Student: The target is a thioredoxin-like fold domain-containing protein from Ligilactobacillus: MDKKNNLKLLLGISGLTAVAAMGWEHYRNHYNLDNHLSFAEKSIIFWQRKVYDQKIKFFIRLKAHNWNELLQNRDHFFVYIGTRNNSQCLSFAPRLSYAAQQAGTNVYYLDTTKEATNPILRHLLEDLQVKNPPALLCVDHGRIIRYDFDEKITDFINAHQN

The starting nanobody is: QVQLVESGGGLVQAGGSLRLSCAASGRTFSINIMGWFRQAQGKEREFVATISTKSSDTYYTNSVKGRFTISRDDATNTVYLQMNSLKPEDTAIYYCAAYVPLPGYEDFPFGVELYWGQGTQVTVSS

This is the structural model for those sequences.
Amino acid sequence: MDKKNNLKLLLGISGLTAVAAMGWEHYRNHYNLDNHLSFAEKSIIFWQRKVYDQKIKFFIRLKAHNWNELLQNRDHFFVYIGTRNNSQCLSFAPRLSYAAQQAGTNVYYLDTTKEATNPILRHLLEDLQVKNPPALLCVDHGRIIRYDFDEKITDFINAHQN
Amino acid sequence: QVQLVESGGGLVQAGGSLRLSCAASGRTFSINIMGWFRQAQGKEREFVATISTKSSDTYYTNSVKGRFTISRDDATNTVYLQMNSLKPEDTAIYYCAAYVPLPGYEDFPFGVELYWGQGTQVTVSS
């Protein structure tokens, strides 16, 4: 830091802007390679995870083994699929939480953190065709409508809210 | 703009203690996280400890847990690093850092700017 007193670290709030998407992709690559993480990014990821953990409390936790019961009991619902260990999830879930609160809409949360050791969860994600979190689905009478990350979250929620 | 001034570094024998201070001035209301980093000669700068100015939650790198304590005085915008049971490998320049959200970001910390002090030397002799 001998040349600069200020270091800007842009982690991107949405990853959908051209600049944020480019910086976000480079960040994701470095995060997945231990020897490429910057010395400041680990501390920032810790605080992002703290925010994530607070914001997902707005969601209704859903276990994979209760998926079929939920389908039987609800004709229509939103489900967020993600993990605190994925950088795009860290930015997405707080934005989703805000949008859902503004719309007065409940969102179920299917946590994928333990996918590698939970065969029921892994099979469910295959059935839902969710390969990479984050994902946001609207389930409407058994039909699955997927959020397209090119659209605003609020537009998706408002278009598919009952 | 935020300015940070560290103090409290010095020479101490192994097993001893030091207390670092970092006073923040300028637009201090915008600081969400304050913390300490260190850089040993010939090594990359590394994270040591951070504290939230909102919740007082703390986070430490593994090598200092149980020995170092970060704390904050809200009234003076000052953070402290109490360093106990010091080891020669703790020898470094210690830098204070302030994490400030970029304009338009309410959900810190998804767009941040880091401000740095000039550093204070800590030397631990064996």

Where do they meet?

Tutor: Mainly along the target's helical stretch from F39 to V51, where nanobody residues I33, T50, S52, D57 and P109 surround target W47. Numbering is sequential along each chain. All structures and outcomes here are computed, not measured.

Student: What happens with N32Y and I33V in the nanobody's CDR1?

Tutor: N32 has no steady partner, while I33 rests against target W47. The mutant comes out behind in the prediction. It has no reliable placement, so contacts cannot explain why.

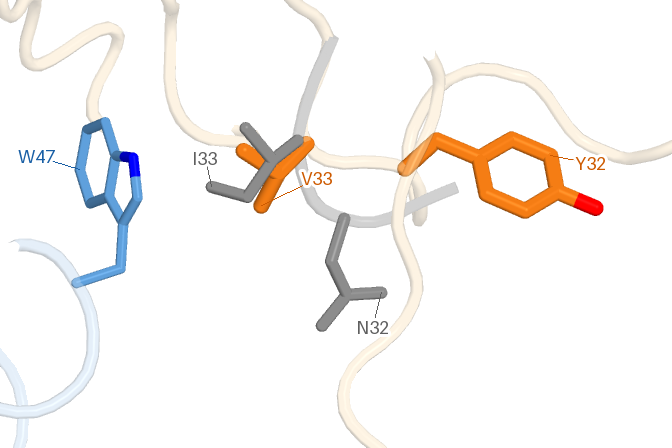
N32Y and I33V are overlaid near target W47, with old side chains gray, new ones orange and target residues blue. The close-ups each come from a single predicted structure, whose polar contacts are dashed; only those that persist from model to model count as bonds in the text.

Student: And I33V with T58F?

Tutor: I33 touches target W47; T58, in CDR2, grazes target F46 and W47. This pair is computed to be favorable and becomes the working design. Both positions keep their contacts. Elsewhere, binder Y99 replaces Y59 in packing against target S43, and binder Y105 reaches target L10. Neither substitution can be credited alone.

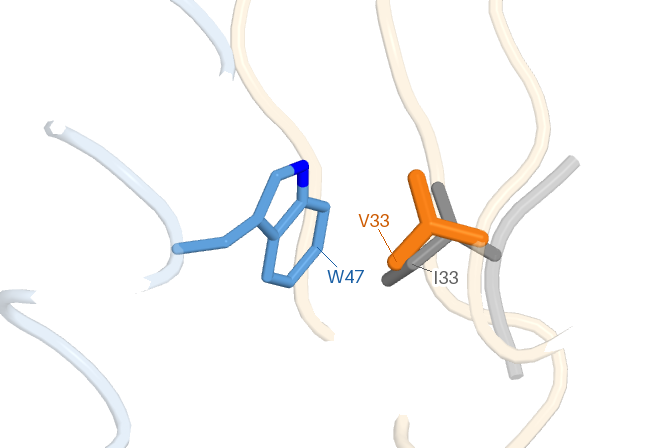
I33V is shown beside target W47.

Student: What about Y105N and F108Y in CDR3?

Tutor: Y105 lies against target L10, and F108 brushes W47 and V51. The pair is predicted to weaken binding greatly. Its placement is uncertain, though losing the ring at 105 may cost hydrophobic contact.

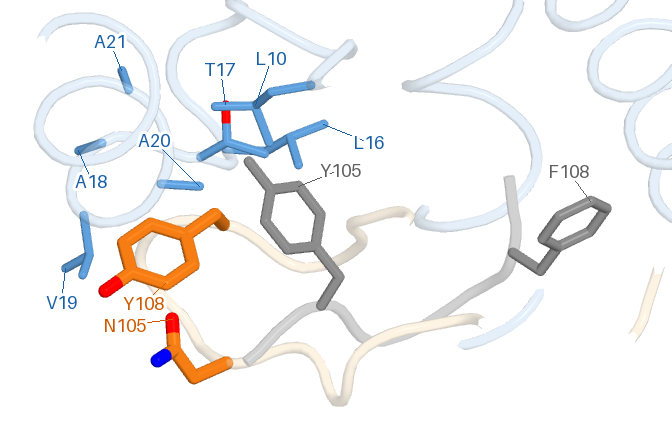
Y105N and F108Y are overlaid near target L10 and L16 through A21.

Student: N32Y by itself?

Tutor: N32 still lacks a steady partner. The mutant comes out far behind in the prediction, with no dependable structure to show why.

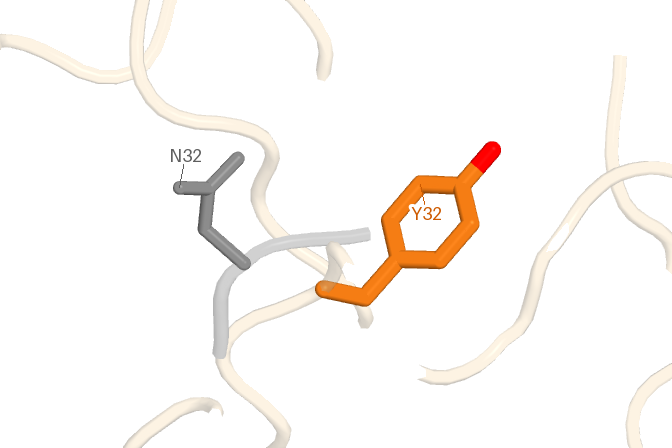
N32Y is overlaid on the earlier pose, with no target residue close enough to draw.

Student: How about F29S, G111P and L114I?

Tutor: F29, in CDR1, makes no lasting contact. In CDR3, G111 skims target L9 through L11, while L114 touches L9 and forms a backbone hydrogen bond with L7. The trio is predicted to stabilize the complex greatly and joins the working design.

The nanobody shifts. S29 and P111 have no steady partners, and I114 grazes target A40 and I44. Binder T50 gains a hydrogen bond to target S43, and binder Y59 meets target K42 and S43. Binder Y99 and Y105 lose their recently gained packing, and P109 its hydrogen bond to target Q48. Proline may stiffen CDR3 in a shape suiting the helix, but the individual effects are unresolved.

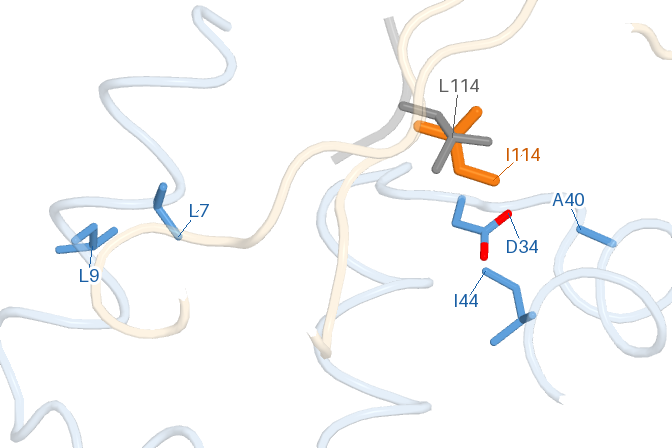
L114I is shown with target L7, L9, D34, A40 and I44.

Student: What do V33L, S52E and D107G do?

Tutor: V33 and S52 flank target W47. D107, in CDR3, touches target Y98 and has a backbone hydrogen bond with K55. The combination is computed to be highly unfavorable. No clear arrangement emerges; larger side chains may crowd W47, or glycine may loosen the loop.

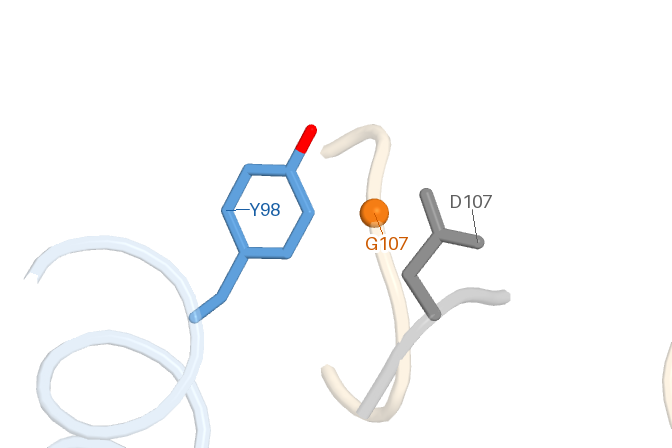
D107G is shown beside target Y98.

Student: And S52F with F110R?

Tutor: S52 touches target W47, and F110, in CDR3, nestles among target I44, W47, Q48 and V51. This is predicted to be severely damaging. With no trustworthy pose, I can only suspect excess bulk at 52 or a charge in a mostly greasy patch.

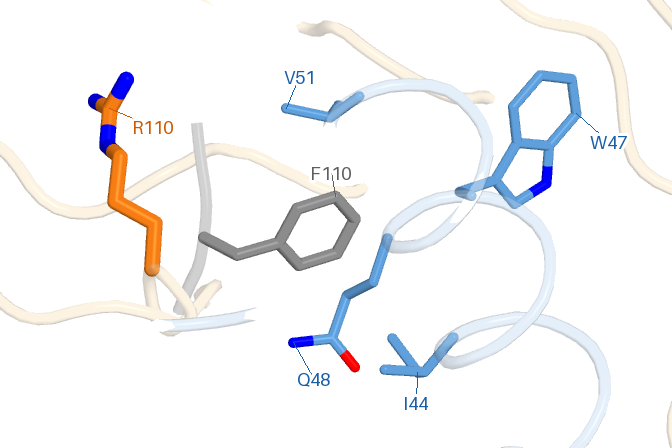
F110R is overlaid among target I44, W47, Q48 and V51.

Student: T50V with F110H?

Tutor: T50, in CDR2, hydrogen-bonds to target S43 and W47, and F110 fills that same patch. The prediction puts this mutant far behind, without settling its position. Valine lacks threonine's hydroxyl and histidine is more polar than phenylalanine, so either could matter.

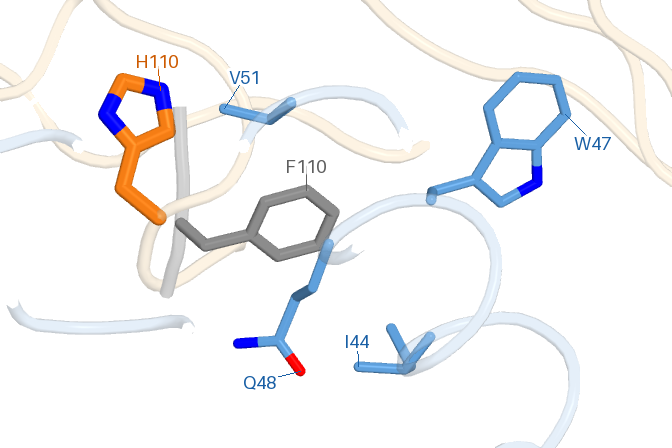
F110H is overlaid against target I44, W47, Q48 and V51.

Student: What if CDR2 takes T50V, S52L and Y59F?

Tutor: T50 bonds to target S43 and W47, S52 adjoins W47, and Y59 lies along target K42, S43 and F46. Together these are predicted to destabilize the complex sharply. The geometry is unresolved, but each removes a hydroxyl, perhaps leaving this partly polar surface poorly matched.

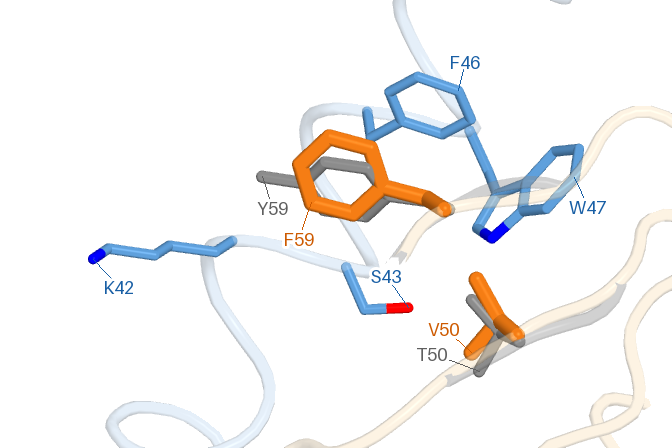
T50V and Y59F are overlaid near target K42, S43, F46 and W47.

Student: And S52G with F108L?

Tutor: S52 contacts target W47, while F108 now sits on target P94, R95 and Y98. The pair is computed to be very unfavorable. The pose moves, G52 only brushes W47, L108 has no steady contact, and binder D107 loses its bond to target K55. The smaller residues probably leave both patches less well covered.

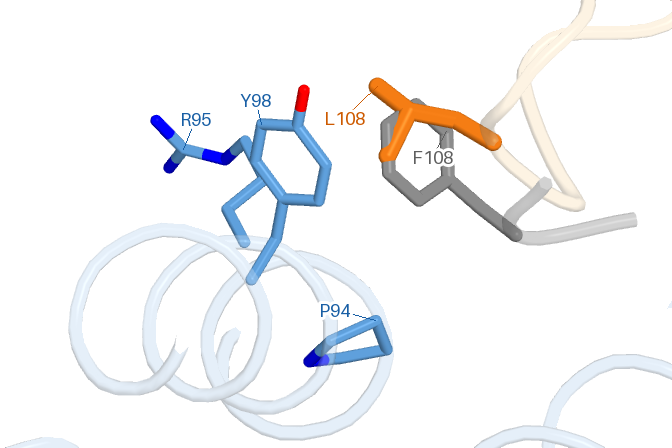
F108L is shown with target P94, R95 and Y98.

Student: What does N32Y do in the present working design?

Tutor: N32 again touches nothing consistently. Here the substitution is predicted to strengthen binding, and it is kept. The pose shifts and Y32 rests on target V51. The rearrangement accompanying F29S, G111P and L114I may have brought that nonpolar residue within the ring's reach, which would explain the reversal.

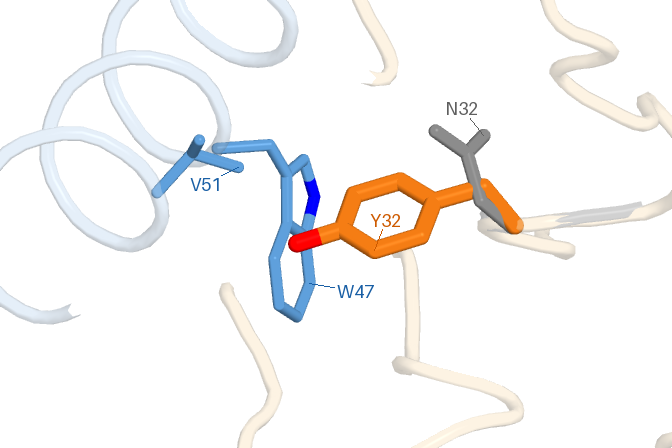
N32Y is shown near target W47 and V51.

Student: How do V33I, P103L and F110Q fare?

Tutor: V33 meets target W47, P103 in CDR3 has no regular partner, and F110 covers target I44, W47, Q48 and V51. The mutant comes out far behind in the prediction and cannot be placed reliably. Trading an aromatic ring for polar glutamine is one plausible cause.

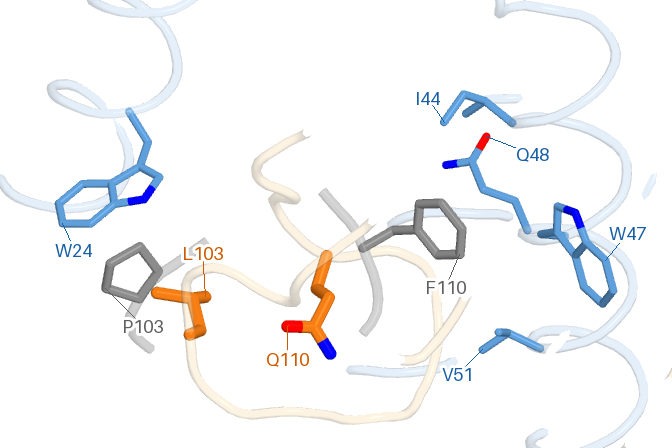
F110Q and P103L are overlaid near target W24, I44, W47, Q48 and V51.

Student: T50G alone?

Tutor: T50 bonds to target S43 and W47 and presses against the latter. Glycine is predicted to weaken binding drastically. No firm pose results, but this isolates position 50, where the lost hydrogen bonds and packing probably matter.

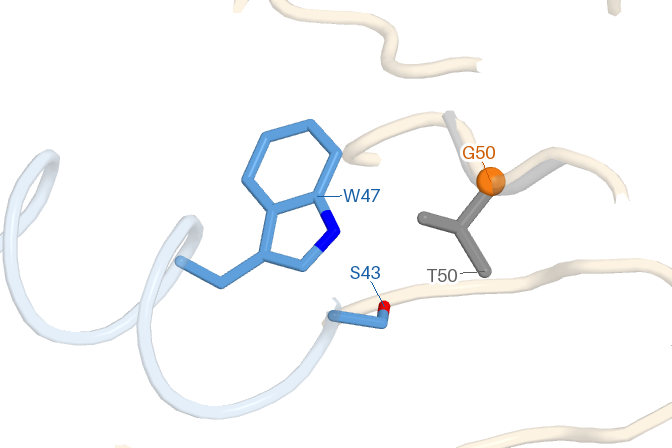
T50G is overlaid beside target S43 and W47.

Student: And Y99F, in CDR3?

Tutor: Y99 hydrogen-bonds to target S43 and touches I44 and W47. The substitution is computed to be unfavorable. In a shifted pose, F99 contacts S43 and I44 without the hydrogen bond or the W47 contact, suggesting that the hydroxyl helps anchor the ring.

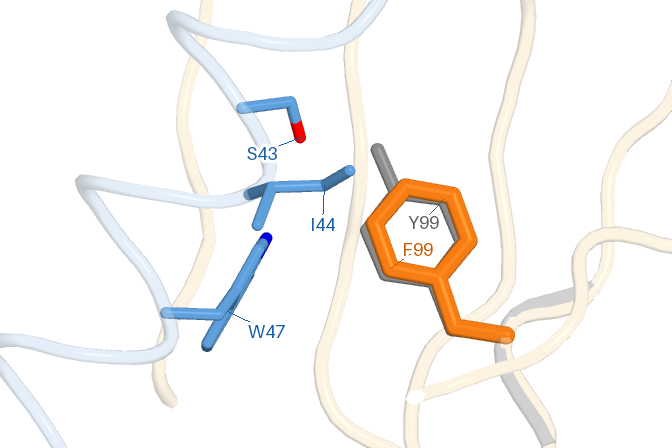
Y99F is shown with target S43, I44 and W47, the old binder overlaid on the new pose.

Student: What about Y105F?

Tutor: Y105 now just grazes target A21. The substitution is predicted to be tolerated, with essentially no change, so the working design keeps tyrosine. F105 meets target R95, and the hydroxyl seems dispensable here.

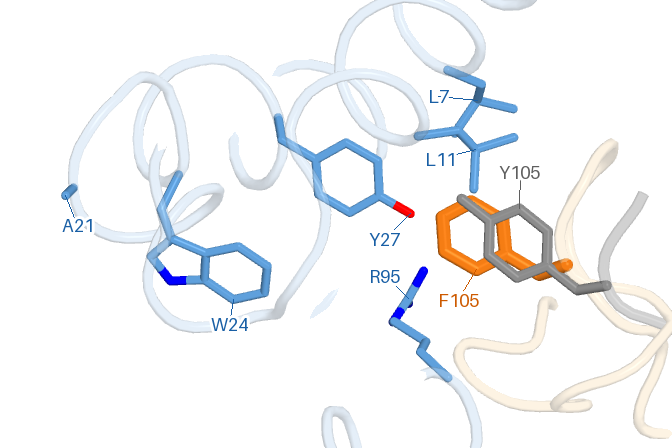
Y105F is shown with target L7, L11, A21, W24, Y27 and R95.

Student: And L102F with F110L?

Tutor: L102, in CDR3, has no stable contact; F110 occupies its patch between target I44 and V51. The pair is predicted to be very damaging, and its pose is uncertain. Leucine may fit less well than a flat ring, though added bulk at 102 could also be responsible.

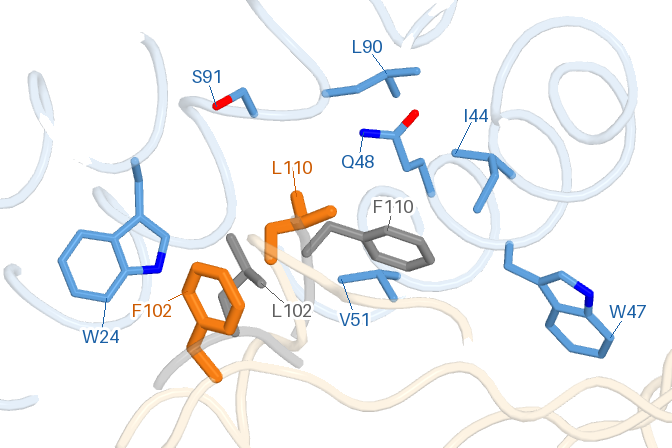
F110L and L102F are overlaid near target W24, I44, W47, Q48, V51, L90 and S91.

Student: Which design is best overall?

Tutor: The one carrying F29S, N32Y, I33V, T58F, G111P and L114I. It comes out far ahead of the start in the prediction, with a confidently modelled interface: QVQLVESGGGLVQAGGSLRLSCAASGRTSSIYVMGWFRQAQGKEREFVATISTKSSDFYYTNSVKGRFTISRDDATNTVYLQMNSLKPEDTAIYYCAAYVPLPGYEDFPFPVEIYWGQGTQVTVSS

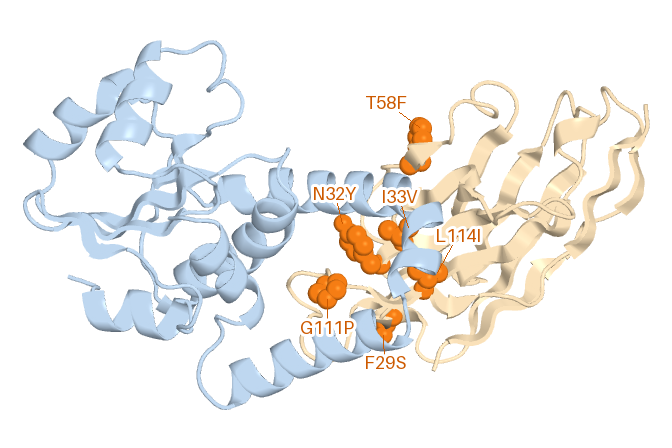
The whole complex shows the target pale blue, the binder pale orange and side chains differing from the start as orange spheres.

Student: So what does this target want from a binder?

Tutor: The predictions favor enclosing target W47 with compact binder residues V33 and S52 and the aromatic F110, while hydroxyls on binder T50 and Y99 bond to target S43. Around this core, binder D57 forms a salt bridge with target K50, and framework residues F37, E44, R45 and W116 cover target F39. Binder rings cover the flanks: Y59 on target F46, F108 on target P94, R95 and Y98, and Y32 on target V51, provided the pose allows it.

They disfavor removing the hydroxyl-bearing side chains at 50 and 99. Replacing S52, F108 or F110 also looks risky, although that evidence comes entirely from combined substitutions.